Antibody Fv substitutions against a Xanthomonadaceae ACT domain

A lone aspartate is the only acidic residue at this site on an ACT domain-containing protein from Xanthomonadaceae. It lies in a strand, beside a largely nonpolar helix face. The binder is an antibody Fv, with VH and VL each numbered sequentially. All structures and outcomes here come from computational prediction, and none has been tested experimentally.

Target sequence: PVPGQLRHFRFAPRVEFSESAGGRRTRISLVAPDRPGLLADVAHVLRMQHLRVHDARIATFGERAEDQFQITDEHDRPLSESARQALRDALCACLDPV

Starting design: VH: QVQLVQSGAEVKKPGSSVKVSCKASGGTIDYSTISWVRQAPGQGLEWMGWIFSILDLRNYAQKFQGRVIITADESSNTAYMELNSLKSEDTAVYYCAKGLDFSKQYETISHPGAFAIWGQGTMVTVSS VL: DIVLTQTPLSLPVSLGDQASISCRSSQSLLYSNGNTYLHWYLQKPGQSPKLLIYKVSNRDSGVPDRFSGSGSGTDFTLKISRVEAEDLGVYFCSQTFNSESITFGAGTKLELK

Computed backbone of the complex, before any changes:
């Protein structure tokens, strides 16, 4: 269908990483189209990657979700660059609207 | 119109444990914090901890670290609070309380909102 | 821990009086998003606490407009413009600014003279 006929804007999920808690945690900044079950899907990806959540900010602006998570691995260490890339790929695949 | 219904009163001996349940109806517990708050007879309110089950995220008040375990069972829409190594000063009414649904509100787990819905309370009496 | 100090601890009133309850926080409850995480609850005898006002001044659904909250930073006030019999009970302030250490004031008992 033509995008304008759906009355929704579709866009690819965006996942960005930064340091938090003085460098002891990794912050995920997630922007994705909002939908039922979105937080549950994010939680599933984090669990399958064996990551621990220490804090979260959950926000919705119209049809756009903007979530932030402070995470570590199971040993309370921030994520390596390779772990960040694996997580980005899994989250983007999980949250892609198509 | 979410309602929280707690398990019944319990009488326990010192050194034992108690596990209080908090079942939600009219909504799911997955997308909100569930806190446990107690009130000793004639006393004020004392927060014990909370769970945000969908992210497997929990916090406990320092006073109760090592003695309290807060869990949730999504299939039964029920949260639990277990308090171990009971002492007489643990005699209190124990409340569960639900915060706002995070999937529909701009809130952060670090700065959650108010406790909008409370269970009816569960009296736990610890005596020899 | 953030300490909330309520005054008075006991507030005798006659029906129809105005009532004012103070809650002072040991540190600012204002977060960078503009919200202040100070809330008020009423616990009537034999009942669970019920939310009255959240984030300083917002009345919860169904709360009469005779209840109002105000304040900023560390100093907060709950006012009841005309006390009714159903308003009697214990009023608690609470902060959720620190989710790792949520705290309550000691309570203010609103009671008939």
């Amino acid at each position: 269908p033509v995008p304008g006929q759906l009355r929704h804007f579709r866009f690819a999920p965006r996942v960005e990483f930064s340091e938090s808690a003085g460098g002891r945690r990794t912050r995920i900044s997630l922007v994705a189209p909002d939908r039922p079950g979105l937080l549950a899907d994010v939680a599933h990806v984090l669990r399958m990657q064996h990551l621990r959540v220490h804090d979260a900010r959950i926000a919705t602006f119209g049809e756009r979700a903007e979530d932030q998570f402070q995470i570590t691995d199971e040993h309370d260490r921030p994520l390596s660059e390779s772990a960040r890339q694996a997580l980005r790929d899994a989250l983007c695949a999980c949250l892609d609207p198509v | 119109q979410v309602q929280l219904v707690q398990s019944g009163a319990e009488v326990k001996k010192p050194g034992s444990s108690v596990k209080v349940s908090c079942k939600a109806s009219g909504g799911t517990i997955d997308y909100s914090t569930i806190s446990w708050v107690r009130q000793a007879p004639g006393q004020g309110l004392e927060w014990m901890g909370w769970i945000f089950s969908i992210l497997d995220l929990r916090n406990y008040a320092q006073k109760f670290q090592g003695r309290v375990i807060i869990t949730a069972d999504e299939s039964s829409n029920t949260a639990y609070m277990e308090l171990n190594s009971l002492k007489s000063e643990d005699t209190a009414v124990y409340y569960c309380a639900k915060g706002l649904d995070f999937s529909k509100q701009y809130e952060t787990i670090s700065h959650p909102g108010a406790f909008a819905i409370w269970g009816q309370g569960t009296m736990v009496t610890v005596s020899s | 821990d953030i300490v909330l100090t309520q005054t008075p601890l006991s507030l005798p009133v006659s029906l129809g009086d105005q009532a004012s309850i103070s809650c002072r926080s040991s540190q600012s409850l204002l977060y960078s998003n503009g919200n202040t995480y100070l809330h008020w609850y009423l616990q009537k005898p034999g009942q669970s606490p019920k939310l009255l006002i959240y984030k300083v001044s917002n009345r919860d659904s169904g709360v009469p407009d005779r209840f109002s909250g105000s304040g900023s930073g560390t100093d907060f006030t709950l006012k009841i413009s005309r006390v009714e019999a159903e308003d009697l009970g214990v009023y608690f302030c609470s902060q959720t600014f620190n989710s790792e250490s949520i705290t309550f004031g000691a309570g203010t008992k609103l009671e008939l003279k």

At the start, VH Tyr31, Phe52 and Ile54 gather around target Leu39 in the helix. VH Leu55 rests against target Ala43 and Phe69, and VH Leu57 covers target Val53 to Asp55. CDR-H3 runs along the target strand from Asp55 to Ala59, hydrogen bonding to its backbone. Each mutant is built on and compared with the baseline, the best design up to that point.

With VH p.Leu55Pro and p.Tyr106His, the binder is predicted to hold the target far less firmly. No reliable pose emerges. Proline constrains the loop where leucine met target Ala43 and Phe69, while histidine shortens a side chain that hydrogen bonded to target Arg57. Either could be responsible.

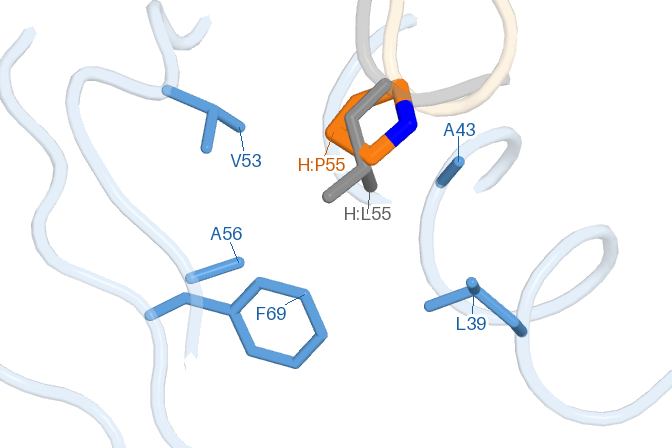
VH p.Leu55Pro near target Ala43 and Phe69, with the old side chain gray, the new one orange and target residues blue. Only one of the repeated predictions is pictured each time, with dashes for its possible hydrogen bonds; the text goes by what most predictions agree on, which may be fewer bonds.

The VH p.Leu57Met, p.Ile109Val mutant, set against the baseline, is a stronger binder in the model. Flexible methionine covers target Val53, His54 and Asp55 as leucine did. Valine keeps the packing and backbone pairing with target Ala56 and adds a backbone hydrogen bond to target Asp55, although VH Phe52 leaves target Leu39. The smaller side chain may let the strands sit closer. Both substitutions are carried forward.

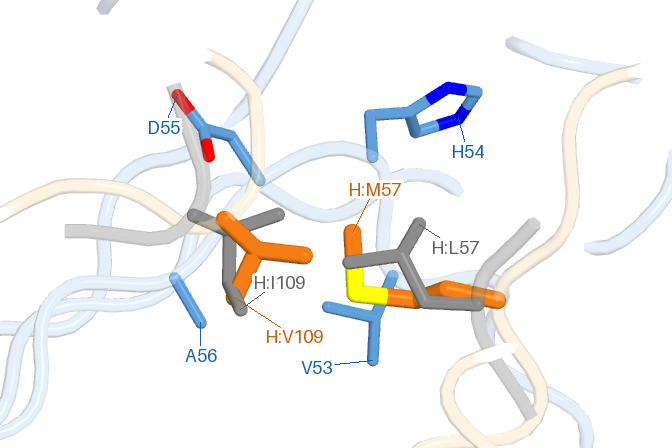
VH p.Leu57Met and p.Ile109Val with target Val53, His54, Asp55 and Ala56.

Computed for VH p.Thr108Lys with p.Val109Ser: weaker binding to the target. Lysine gives up threonine's packing on target Arg57, and serine loses valine's hold on target Asp55 and Ala56. The pairing shifts, with VH Lys108 bonding to the backbone of target Ile58 and VH Ser110 moving from target Asp55 to Ala56. Losing a nonpolar, strand-favoring valine may let the loop slip.

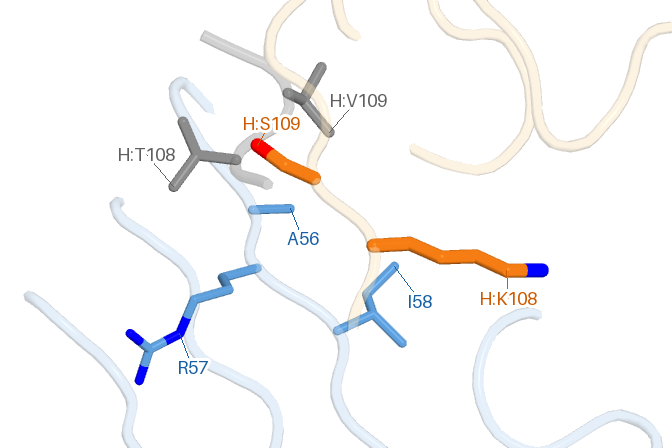
VH p.Thr108Lys and p.Val109Ser by target Ala56, Arg57 and Ile58, with the old binder laid onto the new pose.

Swapping in VH p.Tyr31Trp and p.Ile54Tyr is expected to leave a much weaker binder. The model cannot place it with confidence. Both original residues lay against target Leu39, with isoleucine also on Ala40, so enlarging them together may crowd the helix.

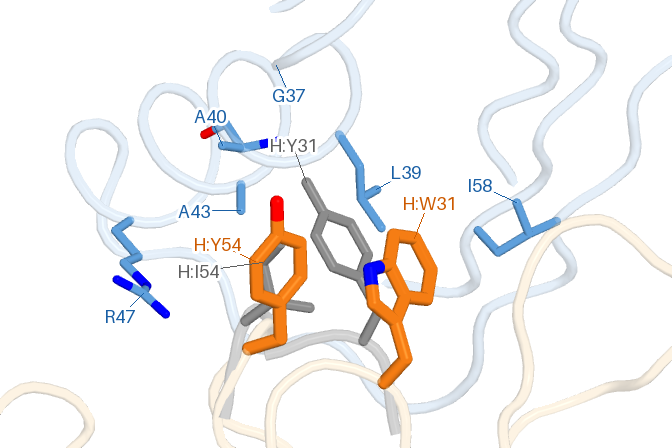
VH p.Ile54Tyr and p.Tyr31Trp around target Leu39, Ala40 and Ala43.

With VH p.Leu55Phe and p.Glu107Arg, the modelled binder holds the target less firmly. Phenylalanine keeps leucine's contacts with target Ala43, Val53 and Phe69 and also reaches Leu46 and Ala56. Arginine pairs with the backbone of target Ile58, which glutamate only grazed in the baseline. These added contacts do not explain the loss, though a tight fit for the ring or positive charge near target Arg57 might.

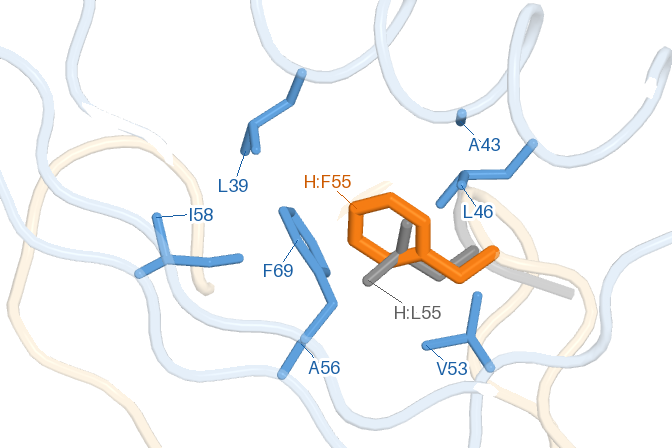
VH p.Leu55Phe among target Ala43, Leu46, Val53, Ala56 and Phe69.

The VH p.Ile54Asn, p.Ser110Asn mutant is predicted to be a weaker binder than the baseline. VH Asn54 stays on target Leu39 but loses Ala40, putting a polar amide on a nonpolar surface. VH Asn110 trades serine's side-chain hydrogen bond to target Asp55 for one to the backbone of target His54. Poorer cover of the helix is a plausible cause.

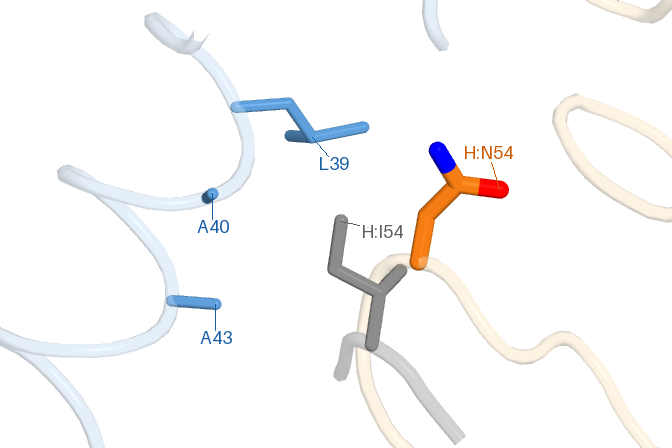
VH p.Ile54Asn beside target Leu39, Ala40 and Ala43.

Computed for VH p.Leu55Arg, p.Glu107Asp and p.Val109His together: far weaker binding. There is no dependable pose to inspect. Arginine would bring charge into leucine's nonpolar pocket, and histidine would add bulk where valine met target Ala56. Both look more disruptive than shortening the loosely engaged glutamate.

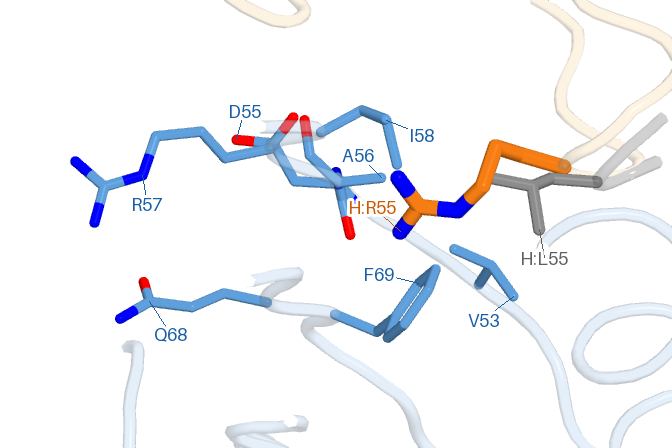
VH p.Leu55Arg near target Val53, Ala56 and Phe69, with the mutant laid onto the earlier design's pose.

Swapping in VH p.Leu55Tyr and p.Ser103Ala leaves a much weaker binder in the prediction. Tyrosine retains leucine's partners, adds target Leu39 and Leu46, and hydrogen bonds to the Leu39 backbone. Alanine makes a backbone hydrogen bond to target Thr60, which serine only brushed. Contacts again fail to explain the result, but the pocket may suit leucine better than a ring.

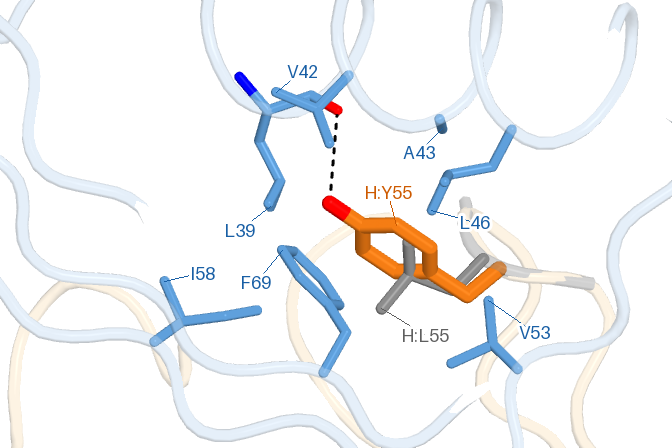
VH p.Leu55Tyr among target Leu39, Ala43, Leu46, Val53 and Phe69.

With VH p.Phe102Ile and p.Glu107Phe, the binder is computed to hold the target more firmly. Isoleucine keeps phenylalanine's contact with target Ile58 and also reaches Leu39. VH Phe107 pairs with the backbone of target Ile58. Arginine made that same bond in a mutant predicted to be weaker, so the gain may owe more to nonpolar character or to isoleucine's fit. Both substitutions join the baseline.

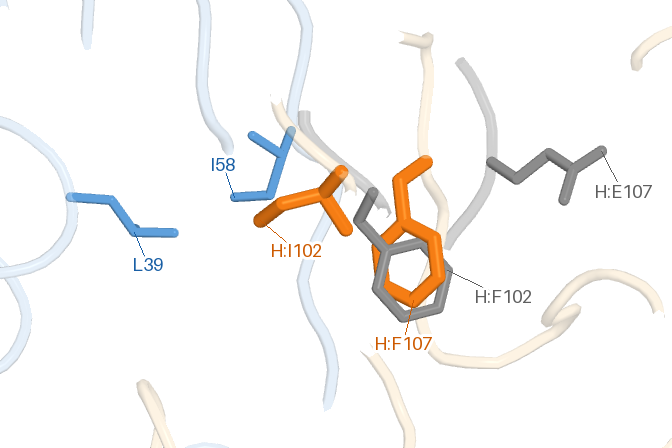
VH p.Glu107Phe and p.Phe102Ile with target Leu39 and Ile58.

The VH p.Ser53Gln, p.Phe107Pro mutant, set against that baseline, is a weaker predicted binder. Glutamine loses serine's faint contact with target Arg47, and the backbone pairing of VH position 107 with target Ile58 disappears. Proline has no amide hydrogen to donate, which makes it a likely obstacle to strand pairing.

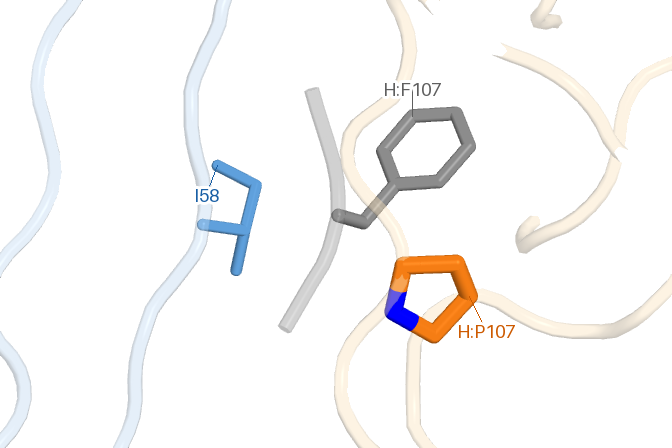
VH p.Phe107Pro beside target Ile58.

Computed for VH p.Arg58Thr, p.Tyr106Glu and p.Thr108Asn: tighter binding to the target. Position 58 makes no lasting contact before or after, and position 108 stays in light contact. Glutamate keeps tyrosine's packing on target Ala59 but not on Arg57. Elsewhere, the VH Ser53 backbone now hydrogen bonds to target Arg47, and VH Asp56 settles against that arginine. A more negative binder may suit this arginine-bearing site, though no substitution can be credited alone. All three are kept.

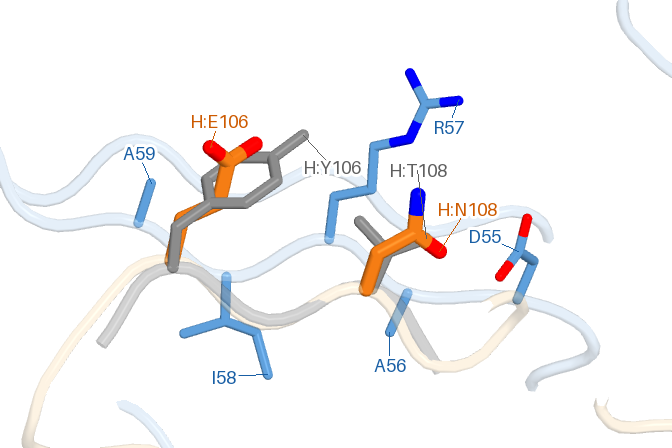
VH p.Tyr106Glu and p.Thr108Asn along target Asp55 to Ala59.

Swapping in VH p.Ile54Leu, VH p.Lys104Ala and VL p.Val56Ala should leave a roughly equal binder, according to the model. Leucine preserves the packing on target Leu39 and Ala40 and the backbone bond to Arg47, and adds Ala43. VH Asp56 and Ile102 lose packing on target Arg47 and Ile58, respectively, perhaps offsetting this. The other two positions stay out of steady contact, and the baseline stands.

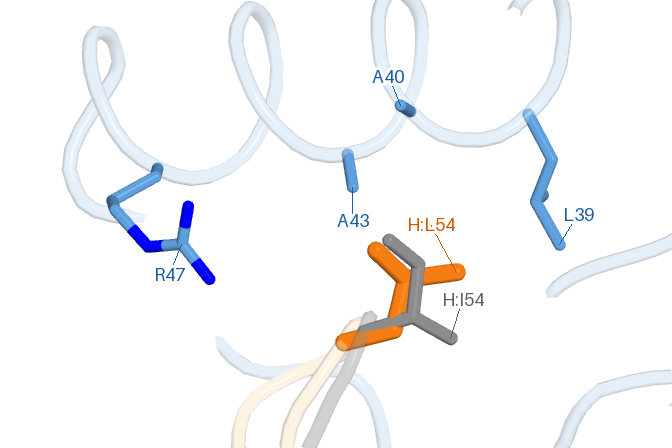
VH p.Ile54Leu with target Leu39, Ala40, Ala43 and Arg47.

With VH p.Phe52Tyr, p.Met57Phe and p.Glu106Tyr, the predicted hold on the target is far less firm. VH Tyr52 loses phenylalanine's packing on target Ile58. VH Phe57 covers the same residues as methionine, and VH Tyr106 regains target Arg57. However, VH Ser53 and Asp56 both release target Arg47, breaking the aspartate's salt bridge. The added bulk may displace CDR-H2.

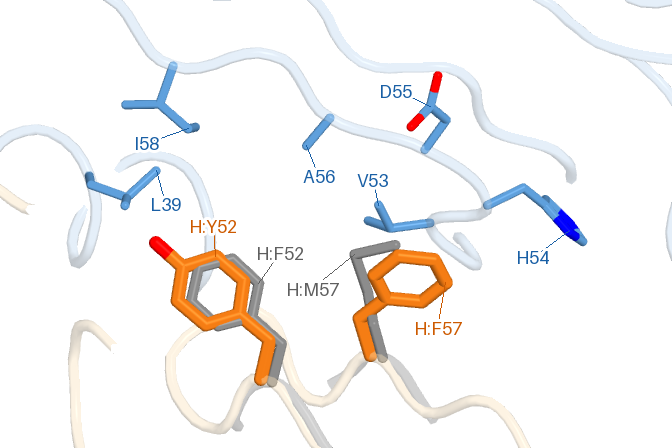
VH p.Met57Phe and p.Phe52Tyr near target Leu39, Val53, His54, Asp55 and Ile58.

The VH p.Ser110Lys, VL p.Asn98Gln mutant is modelled as about equivalent to the baseline. Lysine lies against target Asp55 in place of serine's hydrogen bond, without forming a salt bridge, so that hydrogen bond seems dispensable. The VL position has no steady contact in either form. Neither substitution is kept.

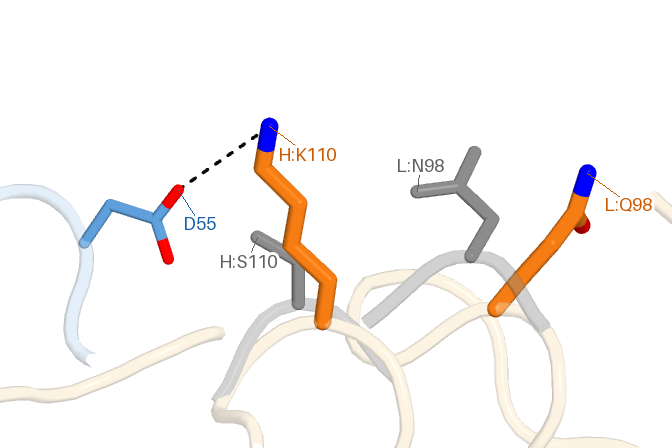
VH p.Ser110Lys and VL p.Asn98Gln, with target Asp55.

Computed for VH p.Thr28Ser with p.Gln105Gly: essentially unaltered binding. Position 28 makes no steady contact, and glycine, like glutamine, merely skims the region of target Ile58. Neither side chain appears to contribute much, and the baseline is retained.

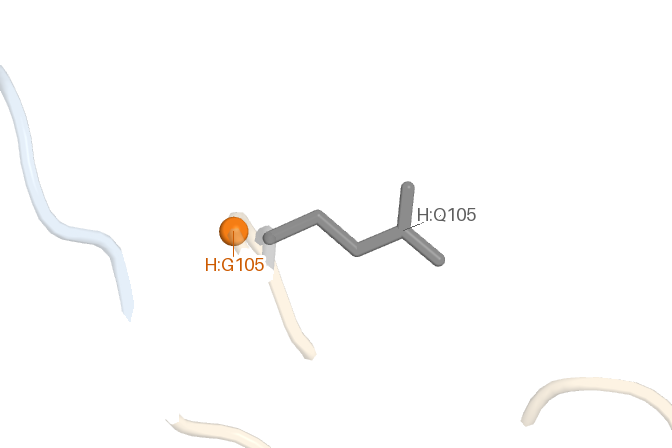
VH p.Gln105Gly, with no target residue close enough to be drawn.

Swapping in VH p.Asp56Ala, VH p.Ile102Phe and VL p.Tyr31Asn is predicted to leave a far weaker binder. Alanine cannot form the salt bridge to target Arg47, and the backbone bonds from VH Ser53 and Ile54 to that arginine vanish too. Phenylalanine still packs on target Ile58 and also touches Leu39, while the VL position remains out of contact. The lost arginine network is the likeliest cause, although the change at 102 may contribute.

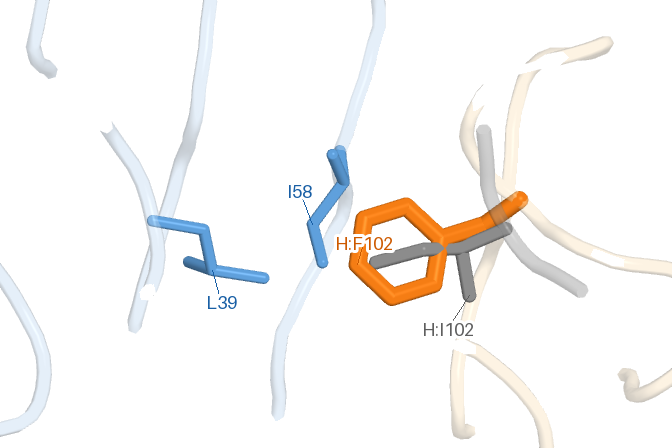
VH p.Ile102Phe with target Leu39 and Ile58.

With VH p.Thr28Ser, p.Thr33Val and p.Ser110Lys, the binder is expected to hold the target about as firmly. Positions 28 and 33 have no steady target contact. Lysine again replaces the hydrogen bond to target Asp55 with packing, this time near the like charge of target Arg25. New packing by VH Phe107 on target Ile58 and VH Val109 on target Asp55 may compensate. The baseline is unchanged.

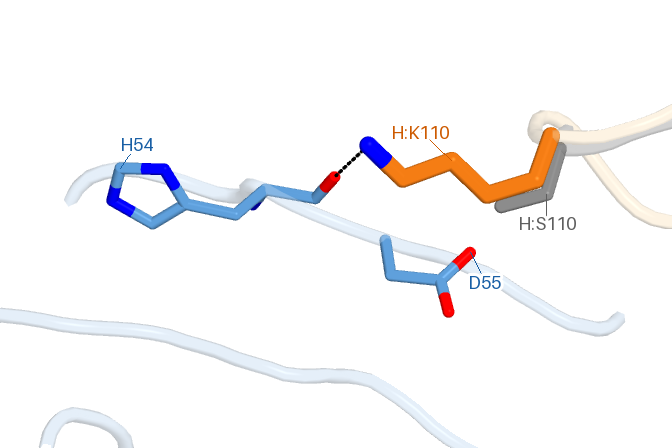
VH p.Ser110Lys near target His54 and Asp55.

The best design overall carries VH p.Leu57Met, p.Arg58Thr, p.Phe102Ile, p.Tyr106Glu, p.Glu107Phe, p.Thr108Asn and p.Ile109Val. It is predicted to bind far more strongly than the starting design, with a confidently modelled interface.

Final design: VH: QVQLVQSGAEVKKPGSSVKVSCKASGGTIDYSTISWVRQAPGQGLEWMGWIFSILDMTNYAQKFQGRVIITADESSNTAYMELNSLKSEDTAVYYCAKGLDISKQEFNVSHPGAFAIWGQGTMVTVSS VL: DIVLTQTPLSLPVSLGDQASISCRSSQSLLYSNGNTYLHWYLQKPGQSPKLLIYKVSNRDSGVPDRFSGSGSGTDFTLKISRVEAEDLGVYFCSQTFNSESITFGAGTKLELK

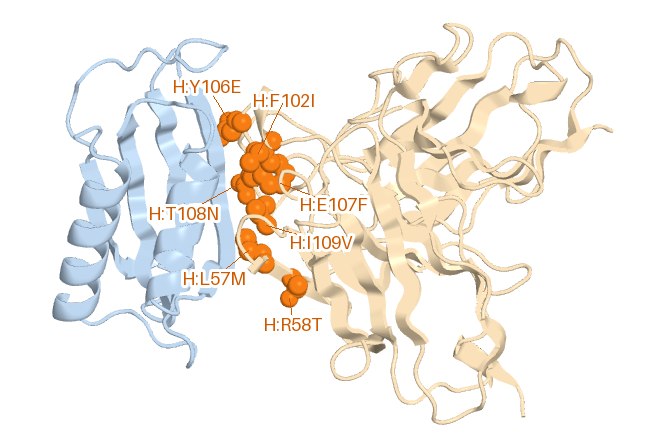
The final complex, with the target pale blue, the binder pale orange and side chains that differ from the start as orange spheres.

The predictions favor a VH-led interface with well-fitted nonpolar side chains: Tyr31 and either isoleucine or leucine at 54 on target Leu39, Leu55 against target Ala43 and Phe69, Met57 over target Val53 to Asp55, and Phe52 and Ile102 on target Ile58. They also favor an acidic VH Asp56 facing target Arg47, supported by the backbone of VH Ser53 and Ile54. In CDR-H3, the preferred arrangement pairs the backbones of VH Phe107 and Val109 with target Ile58 and Ala56, with Glu106 alongside and serine or lysine at 110.

Because substitutions came in groups, the cautions are inferences. The predictions weigh against rings, proline or charge at VH 55, a polar or aromatic residue at VH 54, proline at VH 107, polar residues at VH 109, and changes that pull CDR-H2 away from target Arg47. Extra contacts alone are a poor guide to predicted binding at this site.